# Shaping a minibinder against an Asp23 family protein

The target is an Asp23 family protein from Corynebacterium, possibly one domain of it. Its binding site spans a loop, the adjoining helix and a neighbouring strand.

Target sequence: MATLSLDTAQELVESVQAVPGVHSMHAGRFGEVALLYPKQRVQGVRFLSSRESAFEVDIVASFDAGNLYELANQVRELATSALSKEDIDLPVRVVIADIAAEDER

Starting binder, a helical protein of 94 residues: MDKKKKSKSMKKLAKLAKSLIKFAKQLMQQINSGDDWDLIENIKKMLRRKVKEIVKEIKKLKKASEGKKLKKQAKKLEKLIDDLIKNLNKALNQ

Predicted starting complex, target first:
Amino acid sequence: MATLSLDTAQELVESVQAVPGVHSMHAGRFGEVALLYPKQRVQGVRFLSSRESAFEVDIVASFDAGNLYELANQVRELATSALSKEDIDLPVRVVIADIAAEDER
Amino acid sequence: MDKKKKSKSMKKLAKLAKSLIKFAKQLMQQINSGDDWDLIENIKKMLRRKVKEIVKEIKKLKKASEGKKLKKQAKKLEKLIDDLIKNLNKALNQ
């Protein structure tokens, strides 16, 4: 099964959260969106293995994020680049799982 | 919950509703500008869930509201929710 190193996963999540319009990573409605490592987890990303293999990135968007297709494309490009560093060629699915004001939390 | 906490809760819900109205209008203007169907369908599902949650919270606060000030505040909030539902339906029903 495809795997992503802890360092690459952490760098990806940091990069995604730096994209204007991304408020935070989202762990899924039940905490199911994460990569698991021996002593920690990286929330907001996971491999999908059901019908078609893909890599999923779940985010919380800001209310003033602007064009959502452009936002999703920026996130997709970051994830595609991270996967490519580790020789993984999978489609990337971006999910805007929630929306929040920038000053919340 | 005292009156001050109920009033703060209603203000928070009103702010959220106003923000969602703006977001729904923006979504409607851009929904056909791309071809990522999965992205849009997931956003629609998320918005339906958020509106449902807000309606539930407003019903709780309205039920618990006493006094002239809180009842007036609740009435304003109901008008915002009607506007939100109207804008959401436009965005989500193509």

All structures and changes in binding described here are computed, and none has been checked by experiment. Each step mutates the current lead, initially the starting binder, and is compared with it. Mutations carry forward only when they produce a new lead.

## Along the target's loop, helix and strand

What happens with Leu16→Ala and Ile31→Leu? Leu16 rests on target Phe63, and Ile31's backbone hydrogen-bonds to target Tyr69. The result is a large predicted loss. Ala16 has no steady contact and Leu31 only grazes Tyr69, so either lost interaction could be responsible.

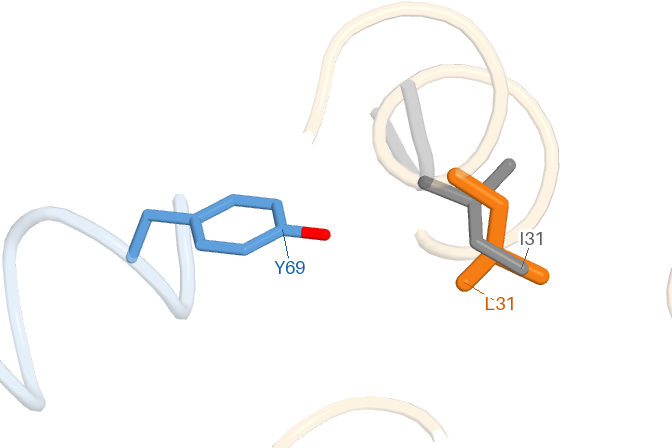
Ile31→Leu beside target Tyr69, with the old side chain gray, the new one orange and the target blue. Throughout, dashed lines are the polar contacts of just the one model drawn; the text counts only contacts that most of the models share.

How do Asn32→Asp, Asp35→Glu and Ile43→Leu fare? Asn32 has no steady contact, Asp35 brushes target Tyr69, and Ile43 packs against target Leu68 and Ile96. This variant is expected to be a weaker binder. All three positions keep their contact patterns, leaving no clear explanation, although binder Gln30 trades packing on Leu68 for Tyr69.

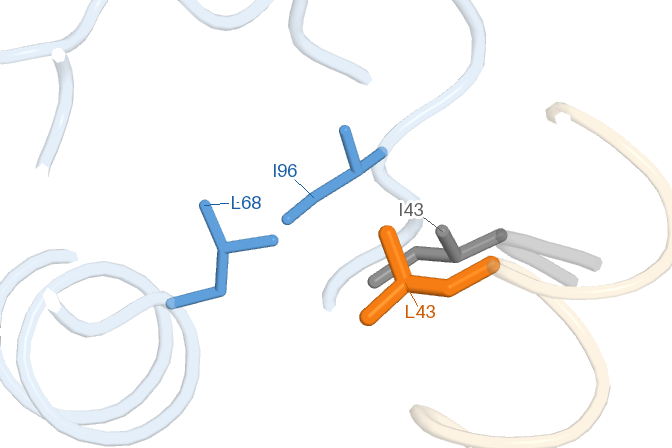
Ile43→Leu with target Leu68 and Ile96.

What about Ser19→Trp, Asp38→Tyr and Ile40→Tyr? Ser19 touches target Phe63, Asp38 forms a salt bridge with target Arg93, and Ile40 meets target Tyr69. The set is predicted to be harmful. Trp19 lies on target Phe63 and Asp64, Tyr38 swaps the salt bridge for packing, and Tyr40 hardly reaches Tyr69. The added bulk may explain why the binder shifts, pulling its Leu16 and Leu20 off Phe63.

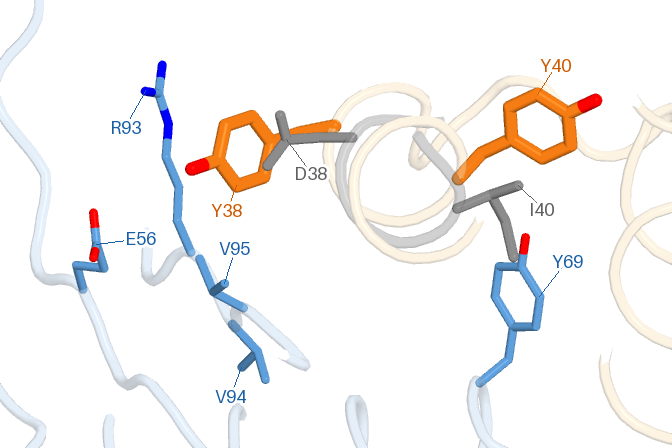
Asp38→Tyr and Ile40→Tyr with target Tyr69, Arg93 and Val95.

Where do Leu16→Ile and Arg49→Glu take the design? Leu16 contacts target Phe63, while Arg49 hydrogen-bonds to the backbone of target Ala97 and sits near the like-charged target Arg29. A loss is predicted. Ile16 keeps Phe63, but Glu49 only skims Arg29. Losing the Ala97 bond may outweigh any relief from repulsion.

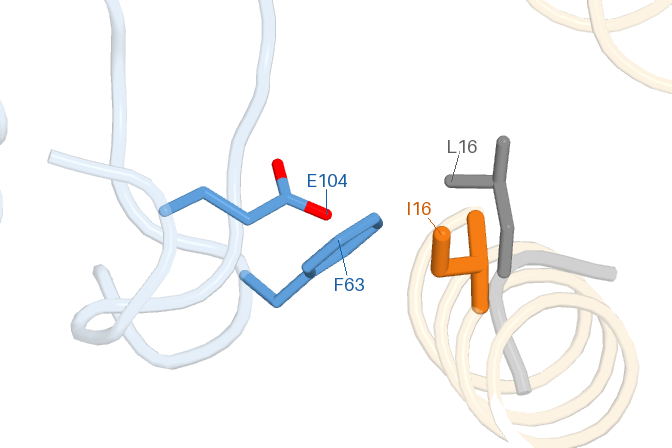
Leu16→Ile with target Phe63 and Glu104.

And Asn32→Val, Asp36→Glu and Arg49→Tyr? Asn32 lacks a steady partner, Asp36 meets target Tyr69 and Arg76, and Arg49 bonds to target Ala97. Weaker binding is expected. Val32 brushes Tyr69 and Glu36 keeps both partners, but Tyr49 drops the Ala97 bond. Binder Leu39 and Ile43 also lose some packing, so the cause may be shared.

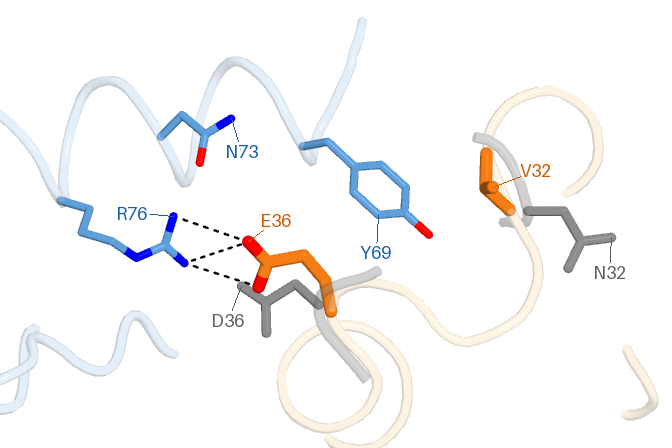
Asp36→Glu and Asn32→Val with target Tyr69, Asn73 and Arg76.

## The loop around target Phe63 and the nearby Tyr69

What follows from Phe23→Trp and Gln26→Asp? Phe23 sits against target Phe63, Leu68 and Ile99, while Gln26 scarcely touches Phe63. The pair is predicted to be helpful and becomes the current lead. In a shifted pose, Trp23 keeps those partners and hydrogen-bonds to the backbone of target Ala65 and Gly66, while Asp26 meets target Asn67. Tryptophan plausibly suits this spot because it combines a broad hydrophobic ring with a hydrogen-bond donor.

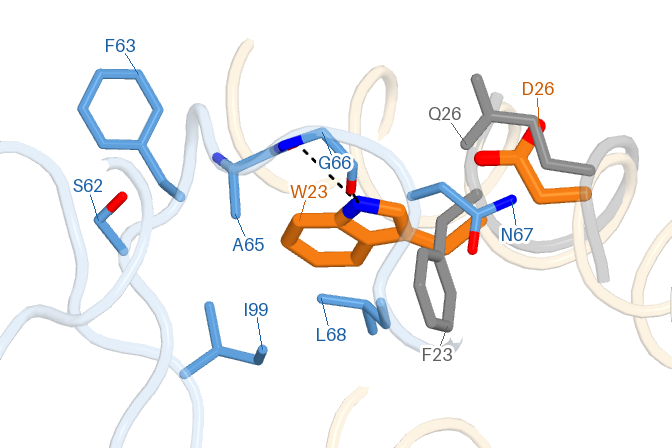
Phe23→Trp and Gln26→Asp with target Phe63, Gly66 and Asn67, the old binder laid onto the new pose.

How does this lead respond to Leu16→Gln, Leu39→Gln and Met46→Val? Leu16 now just grazes target Ile99, Leu39 packs on target Tyr69 and Ala72, and Met46 lies along target Ile96, Asp98 and Ile99. A much weaker binder is expected. Val46 stays on the strand and Gln16 makes little contact, while Gln39 leaves both helix partners, suggesting a poor match between a polar amide and that hydrophobic patch.

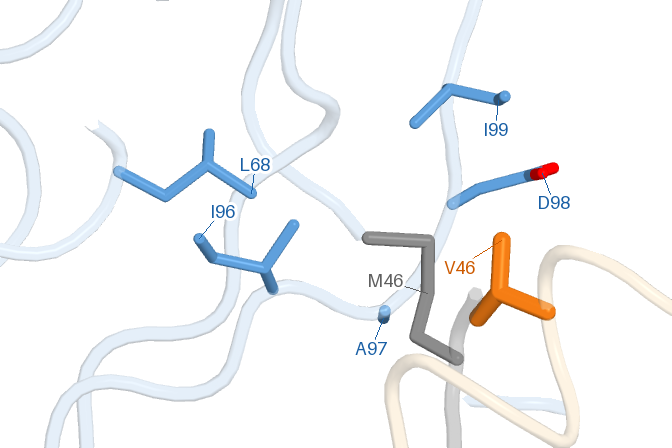
Met46→Val with target Ile96, Ala97, Asp98 and Ile99.

What if Leu16→Gln and Met46→Val come with Gln30→Asp instead? Leu16 and Met46 start as before, and Gln30 rests on target Tyr69. This is a predicted gain, and all three mutations enter the current lead. Asp30 keeps Tyr69 and adds a hydrogen bond to target Asn67, Gln16 packs on target Phe63, and Val46 holds target Asp98 and Ile99. The new bond may contribute, and the contrast casts suspicion on Gln39 in the previous step.

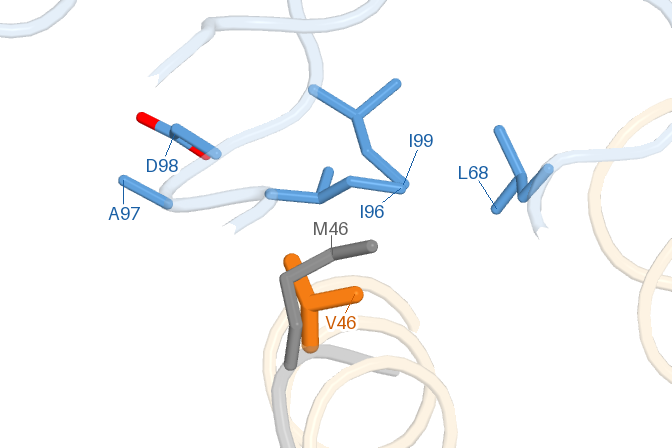
Met46→Val with target Leu68, Asp98 and Ile99.

What do Asp35→Lys and Leu84→Val do? Asp35's backbone hydrogen-bonds to target Tyr69, and Leu84 makes no steady target contact. They are predicted to be harmless, with no clear gain, so the lead stays. Lys35 packs on Tyr69, perhaps offsetting the lost bond, and Val84 remains off the interface.

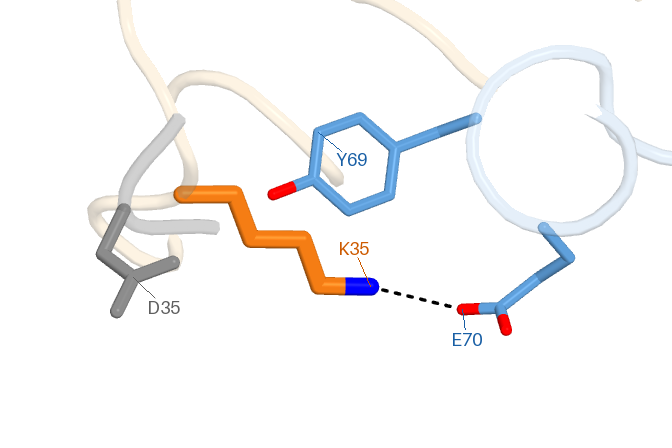
Asp35→Lys with target Tyr69 and Glu70.

How about Leu39→Gln, Lys59→Ile and Leu70→Val? Of these, only Leu39 steadily touches the target, at Tyr69 and Ala72. The predicted loss is large. Gln39 again abandons both, merely brushing target Val94 and Val95. It is the likeliest cause, though the other mutations could disturb the binder's fold.

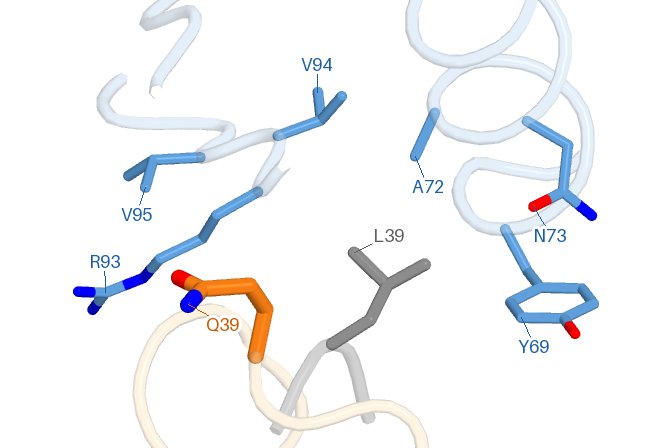
Leu39→Gln with target Tyr69, Ala72, Val94 and Val95.

## Across target Phe63 and the strand edge

What comes of Gln16→Leu, Ser19→Leu and Arg49→His? Gln16 packs on target Phe63, Ser19 bonds to its backbone, and Arg49 engages target Ala97 and Asp98. Together they are predicted to be harmful. Both leucines touch Phe63, but Ser19's hydrogen bond is gone and His49 has no steady contact. Extra hydrophobic surface apparently cannot replace those polar links.

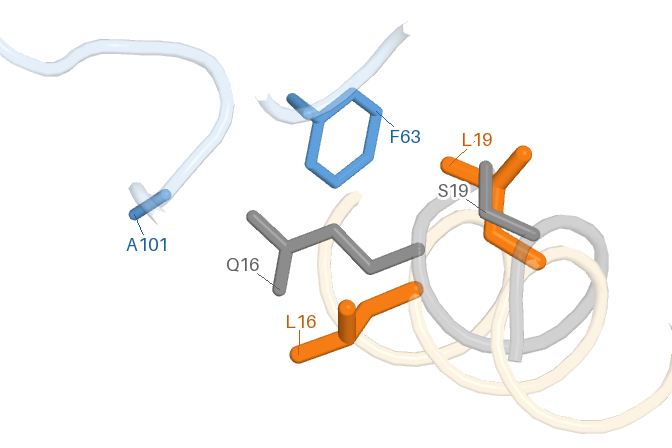
Gln16→Leu and Ser19→Leu with target Phe63 and Ala101.

What is the effect of Trp23→Phe with Val46→Tyr? Trp23 packs on target Phe63, Ala65, Leu68 and Ile99 and bonds to the backbone of target Gly66, while Val46 meets target Asp98 and Ile99. Far weaker binding is expected. No reliable bound arrangement emerges, so contacts cannot explain the result.

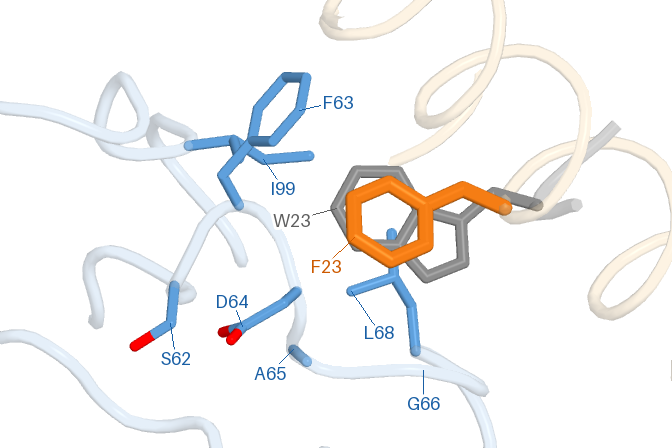
Trp23→Phe with target Phe63, Gly66, Leu68 and Ile99.

And Trp23→Phe with Lys44→Leu? Trp23 starts with the same partners, and Lys44 has no steady ones. Here too a loss is predicted, though a smaller one. Leu44 stays off the target, and Phe23 preserves the packing but cannot donate the hydrogen bond to target Gly66. Although binder Lys22 picks up that backbone, the comparison suggests that the indole matters and that bulky Tyr46 added to the previous loss.

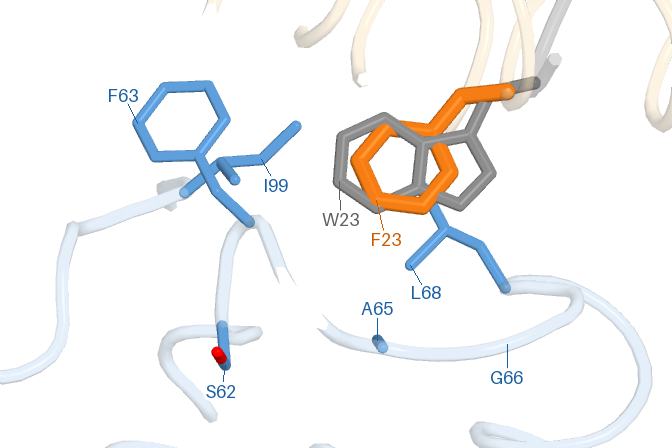
Trp23→Phe with target Phe63, Ala65, Gly66 and Leu68.

How do Gln16→Ile and Asp26→Thr compare? Gln16 lies on target Phe63, and Asp26 on target Asn67. The design is expected to be a weaker binder. Ile16 retains Phe63, whereas Thr26 barely reaches Asn67, which may account for part of the difference.

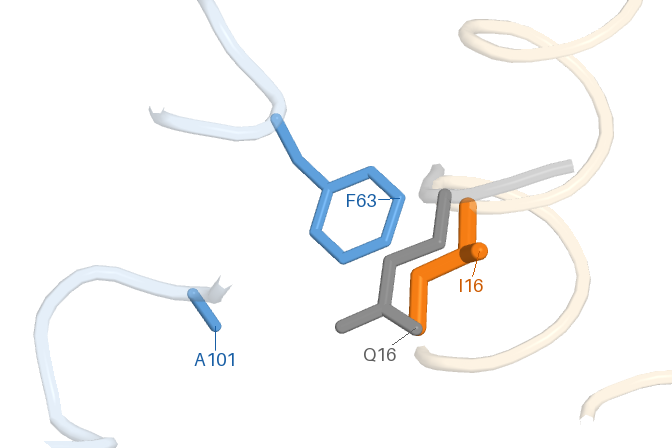
Gln16→Ile with target Phe63 and Ala101.

What happens under Asp36→Ile, Leu39→Gly and Val46→Thr? Asp36 packs on target Tyr69 and bonds to it through its own backbone, Leu39 covers target Tyr69 and Ala72, and Val46 meets target Asp98 and Ile99. The trio is predicted to be very harmful, and no dependable pose is found. Glycine removes a hydrophobic side chain and tends to destabilize helices, but its share of the loss is unknown.

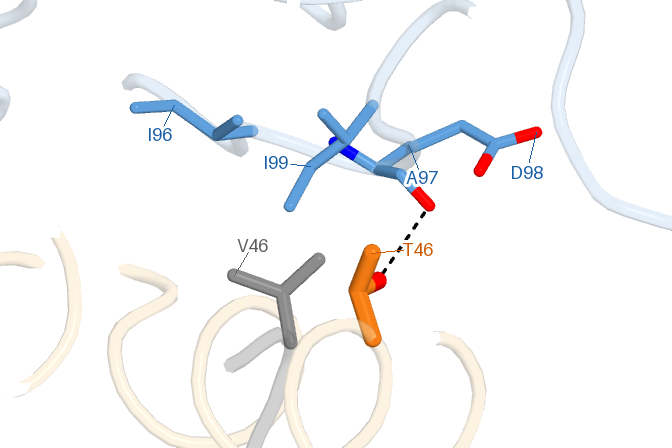
Val46→Thr with target Ile96, Asp98 and Ile99.

What of Gln16→Leu, Ser19→Phe and Asp26→Tyr? Gln16 and Ser19 engage target Phe63, by packing and a backbone hydrogen bond respectively, and Asp26 touches target Asn67. A large loss is predicted. Leu16 and Tyr26 keep their partners, while Phe19 gives up the bond and spreads over target Phe63, Leu68 and Ile99. Binder Trp23 uses that same surface, so crowding is possible.

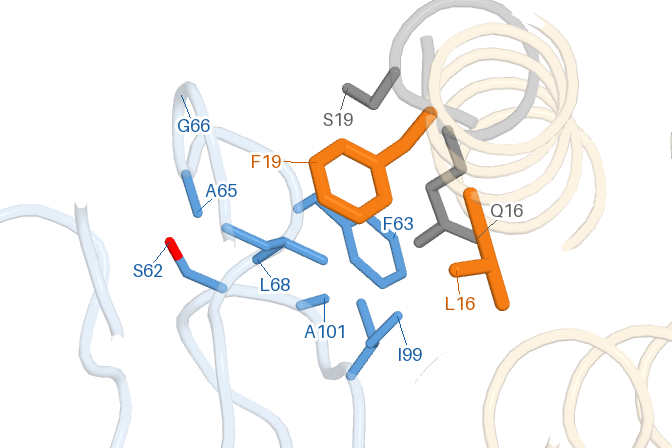
Ser19→Phe and Gln16→Leu with target Phe63, Leu68 and Ile99.

How does the lead take Asp35→Glu and Ile43→Phe? Asp35's backbone bonds to target Tyr69, and Ile43 packs on target Leu68 and Tyr69. These mutations are predicted to be harmful. Phe43 adds target Ile96, but Glu35 and binder Asp36 both lose Tyr69, suggesting that the binder's loop is displaced.

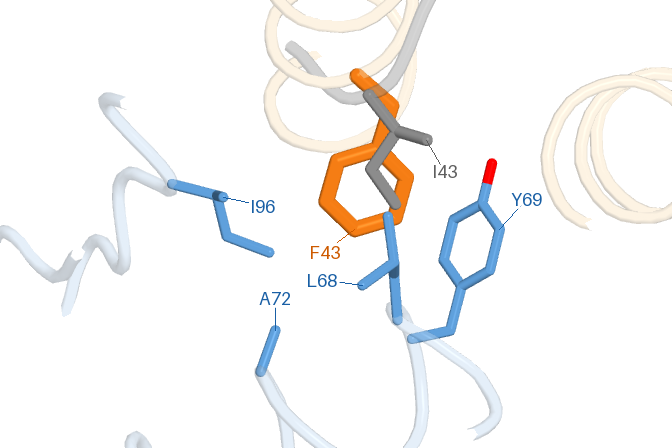
Ile43→Phe with target Leu68, Tyr69 and Ile96.

## The interface as a whole

The best design carries Leu16→Gln, Phe23→Trp, Gln26→Asp, Gln30→Asp and Met46→Val. It is expected to be a stronger binder than the start, and its interface is modelled with confidence.

Final sequence: MDKKKKSKSMKKLAKQAKSLIKWAKDLMQDINSGDDWDLIENIKKVLRRKVKEIVKEIKKLKKASEGKKLKKQAKKLEKLIDDLIKNLNKALNQ

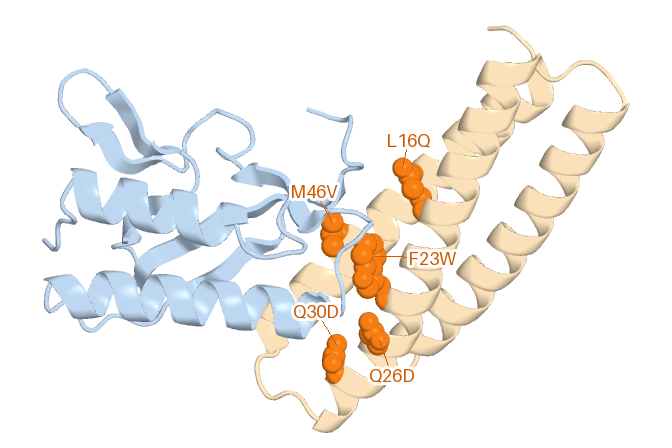
The final complex, with the target pale blue, the binder pale orange and the mutated side chains as orange spheres.

The predictions favor two hydrophobic anchors on the binder: Trp23, spanning target Phe63, Leu68 and Ile99 while bonding to Gly66, and Leu39, covering target Tyr69 and Ala72. Medium-sized aliphatic residues, binder Ile43 and Val46, fill in beside them.

Around this core, the predictions favor polar partners. Binder Gln16 and a small Ser19 meet target Phe63, Asp26 and Asp30 face target Asn67, and Arg49 and Lys50 pair with target Asp98 and the strand's backbone.

They disfavor glutamine or glycine at binder position 39, replacing Trp23 or Arg49, and bulky rings at 19, 26, 43 or 46. Because every step combines mutations, these preferences remain inferences, best supported where they recur.